The site on this target, a UPF0033 domain-containing protein from Pseudomonadota, sets exposed leucines and prolines beside acidic side chains and stretches of open loop. A binder has to cover the nonpolar surface without burying the neighbouring charges and backbone groups unpaired. The designs here are variants of an 88-residue minibinder. All statements about their structures and binding come from computation, and none from measurement.

Target sequence: MSRSNARTERGRRWYVGDRLHVDVRGLPCPEPLVAVLRLIDGGEAGDGLTALVSQEPLLLYPELDARGWRHRMVTPAADMPLRDGEVLLEIQRGPA

Starting binder sequence: SPQARREAEIIRLIVQVGARVVERVARKGLPVDPVIRQARRLVEGVFLSPANRRLGRELVDLAERYALRGTVEAAEEFRREAEALVAQ

The two are predicted to dock like this:
């Protein structure tokens, strides 16, 4: 239940258990892409993170592939309503 | 200035992301049109400098042409030509 709310120009971040969550909706391009990649490259994401984004981030996917990470879109919990077009991504370090 | 530094960083990002897109299209068949549309929206929204916006458009146009070749070798060729454009 404990959460760390770090608010930056790169979006809101918090933890659910050991899993990092980031909300980059509303950030101007290219900040959603940069924010996710910085979390991965900086090691803050550990083995995975969950990202809320304002649209399916097609430009992110080749960057994830290059790093050996994979993704899937997931259905948000009932208490996390998303607007049309918004997606919740689980992003996970993948097998080599 | 901070804005000029930010726009230079975005140009470098466009080159790197473009090369990644060209490569992934060749390897996995990523649909070119939706990806390029997202890249064009990025370019139109991130630059205050008209010169940098024009350069961003040229880089995305270049990425599209190389992506449509559909070969892995096109990614390296795109990167070389993109870097030459940036150096001008």
């Amino acid at each position: 239940m404990s959460r760390s709310n770090a608010r930056t120009e790169r979006g809101r971040r918090w933890y659910v258990g050991d899993r990092l969550h980031v909300d980059v909706r509303g950030l101007p391009c290219p900040e959603p892409l940069v924010a996710v990649l910085r979390l991965i490259d900086g090691g803050e994401a550990g083995d995975g993170l969950t990202a809320l984004v304002s649209q399916e981030p097609l430009l992110l996917y080749p960057e994830l592939d290059a790093r050996g990470w994979r993704h899937r879109m997931v259905t948000p919990a009932a208490d996390m309503p998303l607007r049309d077009g918004e997606v919740l991504l689980e992003i996970q370090r993948g097998p080599a | 200035s901070p804005q000029a530094r930010r726009e230079a960083e975005i140009i470098r990002l466009i080159v790197q992301v473009g090369a990644r897109v060209v490569e992934r299209v060749a390897r996995k068949g990523l649909p070119v049109d939706p990806v390029i549309r997202q890249a064009r929206r990025l370019v139109e929204g991130v630059f205050l400098s008209p010169a940098n916006r024009r350069l961003g458009r040229e880089l995305v146009d270049l990425a599209e042409r190389y992506a449509l070749r559909g070969t892995v070798e096109a990614a390296e060729e795109f990167r070389r030509e993109a870097e030459a454009l940036v150096a001008q």

In the starting model, binder helix 1 lays I10, L13 and V17 across the target's P30, L33 and L59, while its R20 and R24 form salt bridges with target E63 and D65. Binder helix 2 runs along target residues Q55 to L59. Each step makes one or more substitutions in the incumbent, the best design so far, and is compared with it.

## Step 1: V46S

V46S, in the binder loop after helix 2, gives a better predicted binder. Valine rests against the target's C29, whereas serine only grazes C29 and P30. Nearby, binder L42 takes over from binder A39 in packing against target L59. The smaller, polar residue may let helix 2 settle differently, which would put the benefit away from position 46 itself. S46 is carried forward.

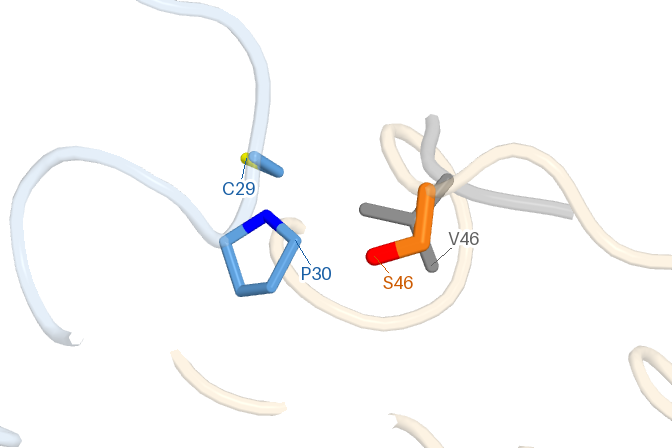
V46S beside target C29 and P30, with the old side chain in gray, the new one in orange and target residues in blue. Dashes in these pictures mark polar contacts in a single prediction; only those that persist from model to model count as bonds in the text.

## Step 2: V21Y and L42V

Combining V21Y in helix 1 with L42V in helix 2 underperforms in silico. Despite its size, tyrosine only skims target P62, as valine skims L59 and P62. The shorter V42 keeps target L59 but trades P30 for C29. Binder V17 and Q38 stop packing against L59, although Q38 gains a hydrogen bond to its backbone and binder A39 regains contact. Poorer nonpolar coverage is a plausible cause, but neither substitution is isolated.

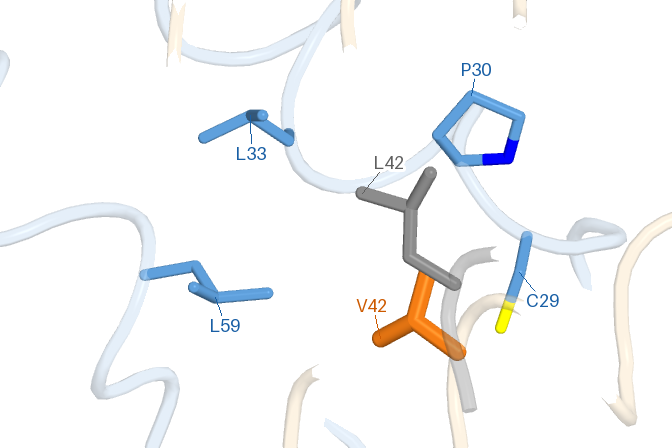
L42V with target C29, P30, L33 and L59.

## Step 3: R6K

R6K, early in helix 1, leaves predicted binding about the same. Arginine forms a salt bridge with target E31 but also lies near the positive charge of target R38, while lysine makes no lasting contact. Giving up an attraction and a repulsion together may roughly cancel. The incumbent keeps R6.

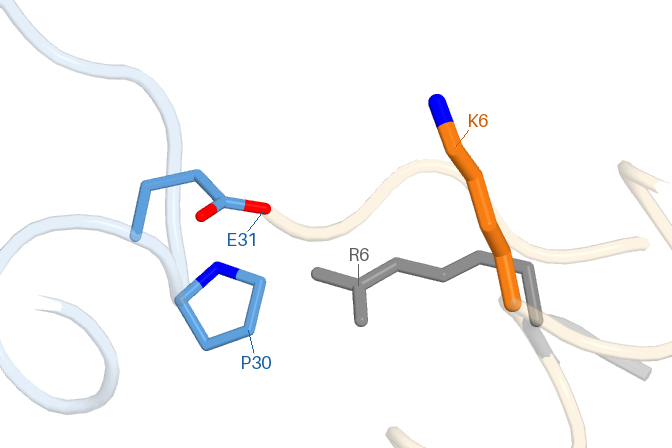
R6K near target P30 and E31.

## Step 4: Q38Y

With Q38Y in helix 2, the design is a far poorer predicted binder. Glutamine hydrogen-bonds to the backbone of target E56 and L58 and lies against L58 and L59. The tyrosine variant cannot be placed reliably on the target, so its contacts are unknown. A slim amide can both donate and accept hydrogen bonds along a backbone, a pattern that a bulky phenol probably cannot copy.

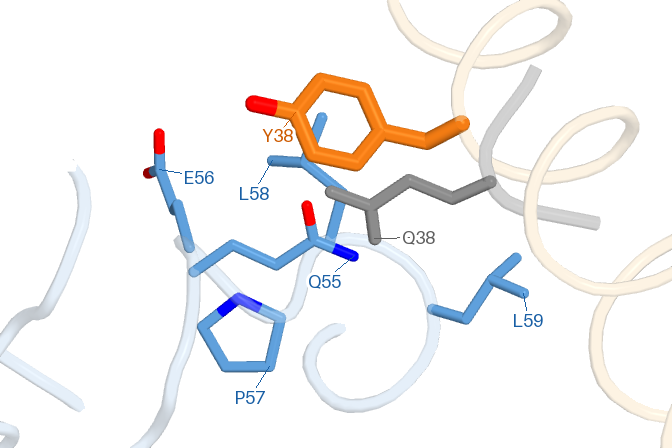
Q38Y against the target stretch from Q55 to L59.

## Step 5: Q38F

Q38F underperforms the incumbent by a wide margin in silico. The model again finds no dependable arrangement of the complex. Phenylalanine could in principle suit the target's L58 and L59, but its side chain has no polar group to replace glutamine's bonds to the backbone. Extra nonpolar surface does not appear to make up for them, and Q38 stays.

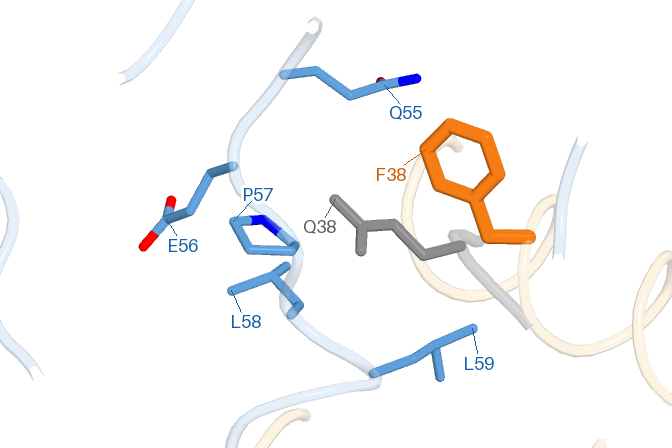
Q38F with target Q55, E56, P57, L58 and L59.

## Step 6: V17I and V35I

V17I in helix 1 and V35I in helix 2 together come out level with the incumbent in silico. Position 17 shifts its packing from target L59 to L33, and position 35 goes from resting on target L58 to brushing L58 and L59. Both side chains remain branched and nonpolar, which may be why the pair is tolerated. Neither is adopted.

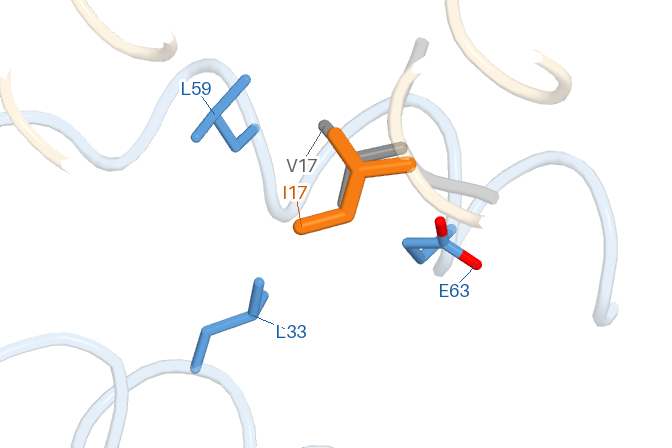
V17I among target L33, L59 and E63.

## Step 7: V21L and L42F

The variant with V21L and L42F is a poorer predicted binder. Leucine at 21 now packs against target L59 and P62, which valine hardly reaches. Phenylalanine at 42 keeps target P30 and L59 and adds C29 and L33. Elsewhere, binder V17 and R24 gain target E63 and Y61 respectively, while binder L13 loses P30. These mostly richer contacts do not explain the result, and they show that touching more of the target need not improve a prediction.

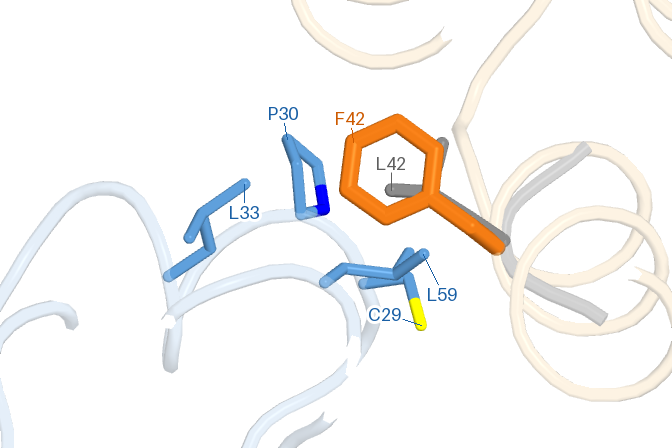
L42F with target C29, P30, L33 and L59.

## Step 8: R20V and S46N

R20V in helix 1, paired with S46N in the loop, underperforms severely in silico. In the incumbent, R20 lies across target P62 and A66 and forms a salt bridge with E63, while S46 has only glancing contact with target C29 and P30. The variant yields no trustworthy bound structure. Valine has neither the reach nor the charge of arginine, making it the likelier cause, though asparagine may contribute.

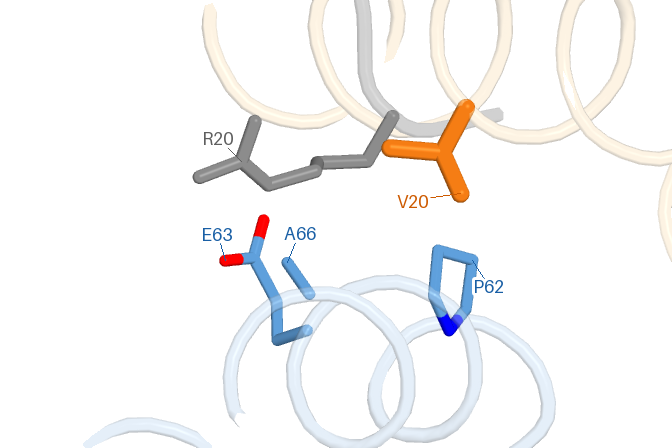
R20V facing target P62, E63 and A66.

## Step 9: Q16N and S46V

Making Q16N in helix 1 along with S46V produces a poorer predicted binder. Q16 hydrogen-bonds to target E63 and packs against it, but asparagine, one methylene shorter, scarcely reaches it. Valine at 46 returns to target C29, binder L42 loses target L59, and binder V17 picks up E63. The change at L42 mirrors step 1 and supports a link between the loop and helix 2, although the cost cannot be divided between the substitutions.

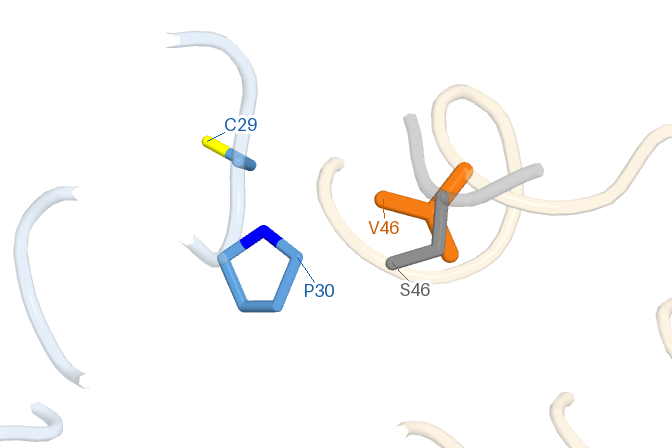
S46V next to target C29 and P30.

## Step 10: V17H

V17H falls far behind the incumbent in silico. Histidine retains valine's contact with target L59 and adds packing and a hydrogen bond with E63. Binder V21, P31 and V35 also gain contacts, with target P62, L58 and L59 respectively. However, binder I10 and L13 both leave target P30, and L13 leaves L33 too. The polar ring seems to shift the binder off that nonpolar patch, at a cost the new hydrogen bond does not repay.

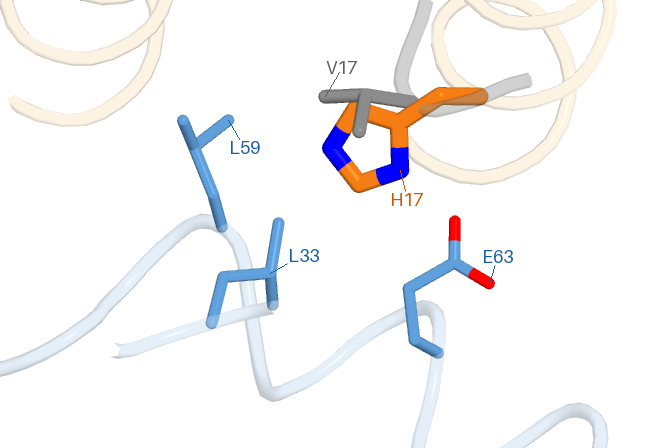
V17H with target L33, L59 and E63.

## Step 11: V35Y and R41Q

V35Y and R41Q, both in helix 2, together outperform the incumbent in silico. Tyrosine packs against target L58 as valine does, perhaps covering it more fully with its broad ring. R41 in the incumbent only brushes target C29 and Q55, whereas glutamine makes a hydrogen bond to Q55. Either change or both could supply the gain. Y35 and Q41 join S46 in the new incumbent.

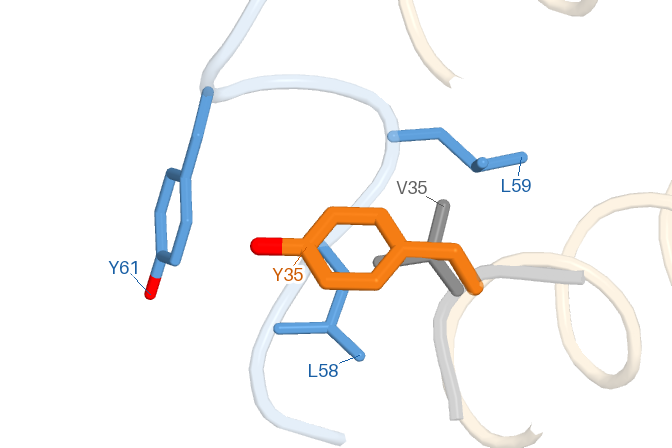
V35Y beside target L58, L59 and Y61.

## Step 12: R20M and Y35M

Introducing R20M and Y35M gives a much poorer predicted binder. The incumbent has R20 on target P62, E63 and A66 and Y35 on target L58, but the variant's placement is too uncertain to read contacts from. Methionine can imitate the aliphatic stem of arginine, yet it cannot form the salt bridge with E63. As in step 8, this suggests that the charge matters, with a second substitution again clouding the inference.

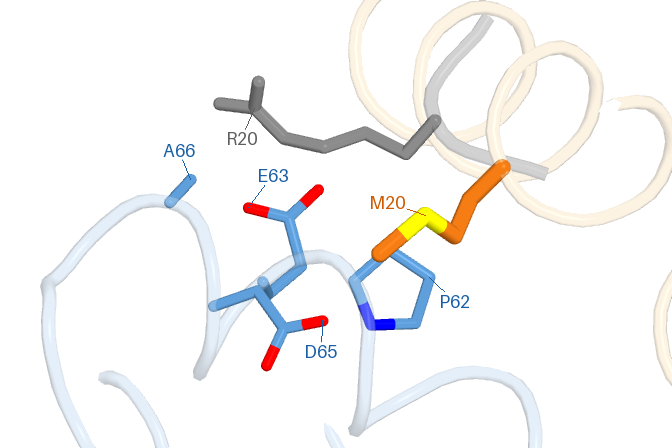
R20M with target P62, E63, D65 and A66.

## Step 13: R20L and L42Y

R20L with L42Y underperforms heavily in silico. Leucine holds on to target P62 but gives up A66 and E63, including the salt bridge. Tyrosine at 42 keeps target P30 and L59 and adds C29. Along binder helix 1, R6 loses its salt bridge with target E31, L13 its packing with P30, and Q16 its packing with E63. L13 also leaves P30 in step 7, so a ring at 42 may crowd it, on top of any cost from removing arginine.

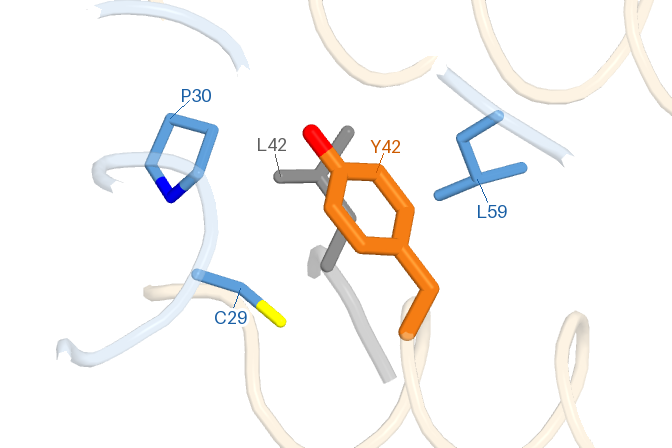
L42Y near target C29, P30 and L59.

## Step 14: F47P

Predicted binding is essentially unchanged by F47P in the binder loop. Phenylalanine has no persistent contact with the target, and proline comes only fleetingly close to target C29 and P30. The position seems peripheral enough to accept even proline's restricted backbone. The incumbent retains F47.

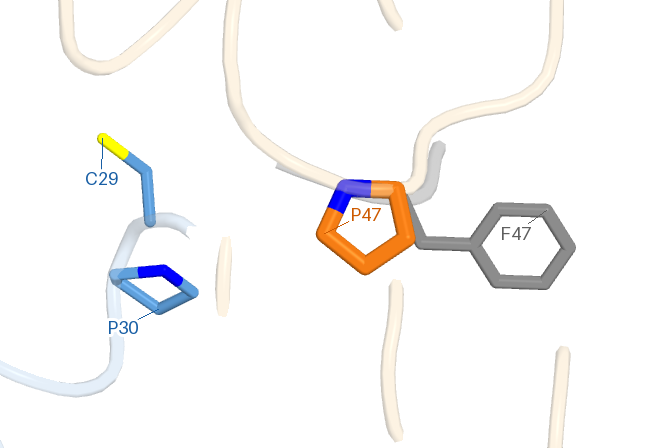
F47P with target C29 and P30.

## Step 15: V17L

The V17L variant is neither a better nor a poorer predicted binder. Leucine packs against target L33 and E63 in place of valine's L59. Together with the isoleucine and histidine variants, this suggests that position 17 has room for another carbon, provided the side chain stays aliphatic. V17 remains.

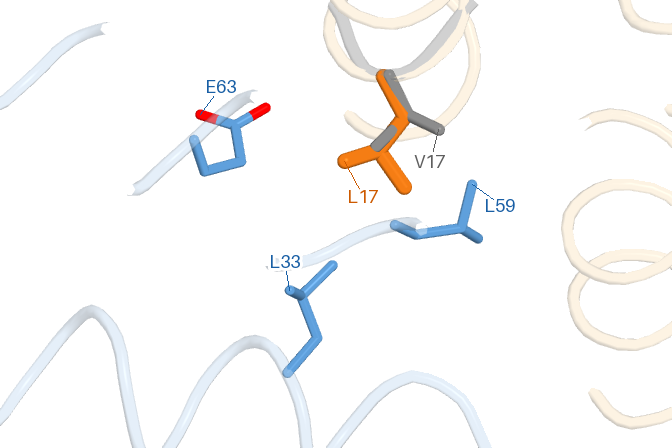
V17L among target L33, L59 and E63.

## Step 16: R6Y

R6Y performs on a par with the incumbent in silico. Tyrosine gives up both the salt bridge with target E31 and the like-charge pairing with target R38, and it only skims C29 and P30. As with lysine, the result implies that arginine's interactions here have little net value. The substitution is not kept.

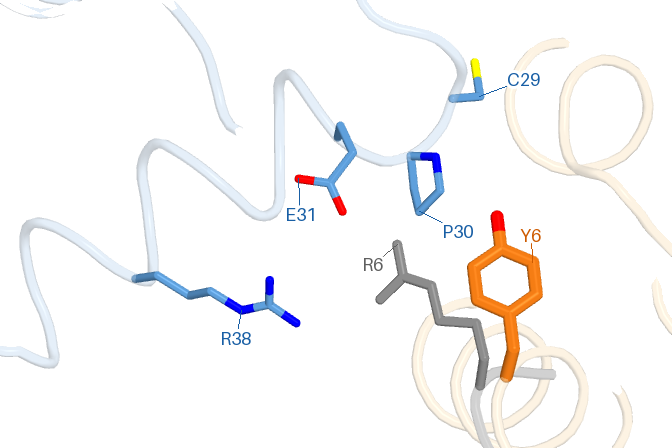
R6Y with target C29, P30, E31 and R38.

## Step 17: Q38Y

Q38Y, now made alongside Y35 and Q41, yields a poorer predicted binder. The drop is smaller than in step 4, and this time the complex can be interpreted. Tyrosine lies against target Q55, L58 and L59 and keeps a hydrogen bond to the E56 backbone, but glutamine's bond to the L58 backbone is gone. The ring apparently does only part of the amide's job, and the incumbent stands.

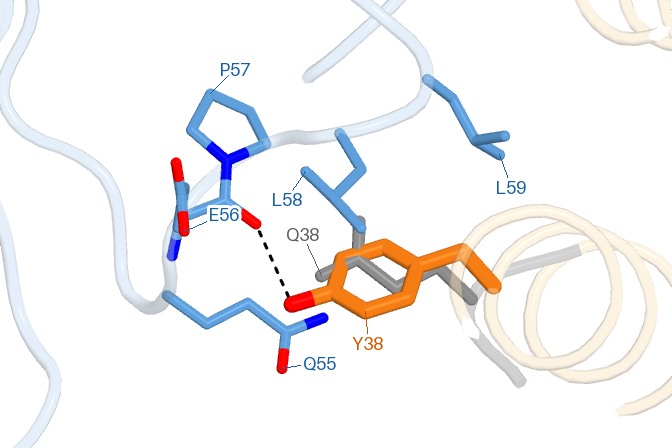
Q38Y along target Q55, E56, P57, L58 and L59.

## Step 18: Y35H

Y35H roughly matches the incumbent in silico. Histidine packs against target L58 as tyrosine does, so a smaller ring appears sufficient. Farther away, binder R6 moves clear of target E31 and R38, and binder R20 loses target A66, with no evident net cost. Y35 is retained.

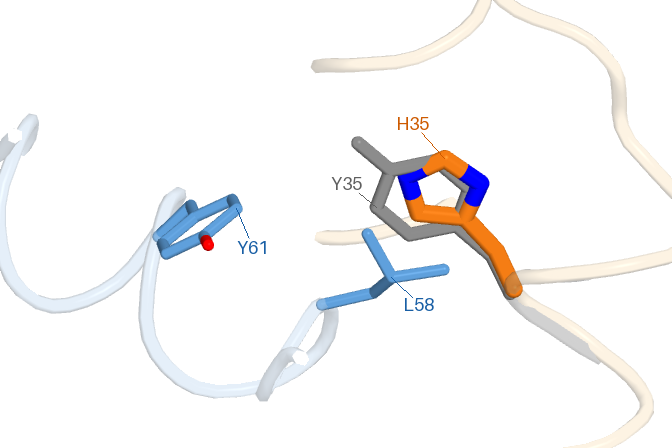
Y35H beside target L58 and Y61.

## The resulting design

The best design overall is the incumbent from step 11, which carries V35Y, R41Q and V46S. It is a far better predicted binder than the starting design, and its interface is modelled with confidence.

Final binder sequence: SPQARREAEIIRLIVQVGARVVERVARKGLPVDPYIRQARQLVEGSFLSPANRRLGRELVDLAERYALRGTVEAAEEFRREAEALVAQ

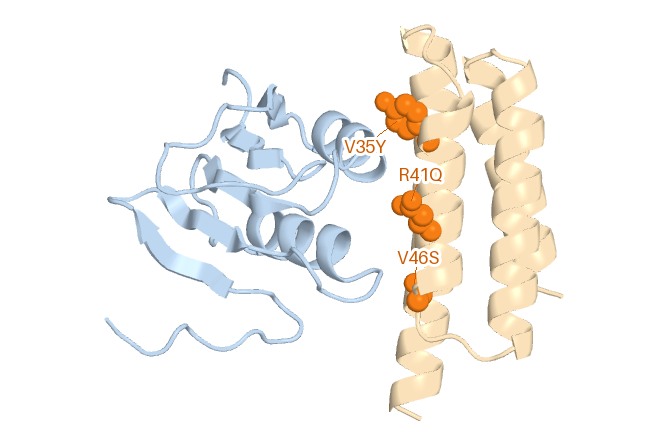
The whole final complex, with the target in pale blue, the binder in pale orange and the side chains changed by V35Y, R41Q and V46S as orange spheres.

The predictions favor an aliphatic centre, with binder I10, L13, V17 and L42 covering target P30, L33 and L59. Position 17 accepts leucine and, in a paired change, isoleucine, but histidine is strongly disfavored. Leucine is the safest choice at 42, since variants with valine or an aromatic ring there all underperform in silico, though each carries a second substitution.

Around that centre, the models favor polar side chains long enough to reach their partners. The clearest case is binder Q38, whose amide bonds to the backbone of target E56 and L58 and should not be exchanged for an aromatic ring. Binder Q16 and R20 engage target E63, and binder R24 pairs with target D65. Nonpolar replacements for R20 are best avoided, as every paired change that includes one is a far poorer predicted binder.

At the rim, the predictions prefer serine to valine at binder position 46, and they favor a ring at 35 over target L58 combined with glutamine at 41 for target Q55. Binder positions 6 and 47 are indifferent to the substitutions tried. Added bulk or a new hydrogen bond is a poor trade in these models when it comes with helix 1 losing its packing against target P30.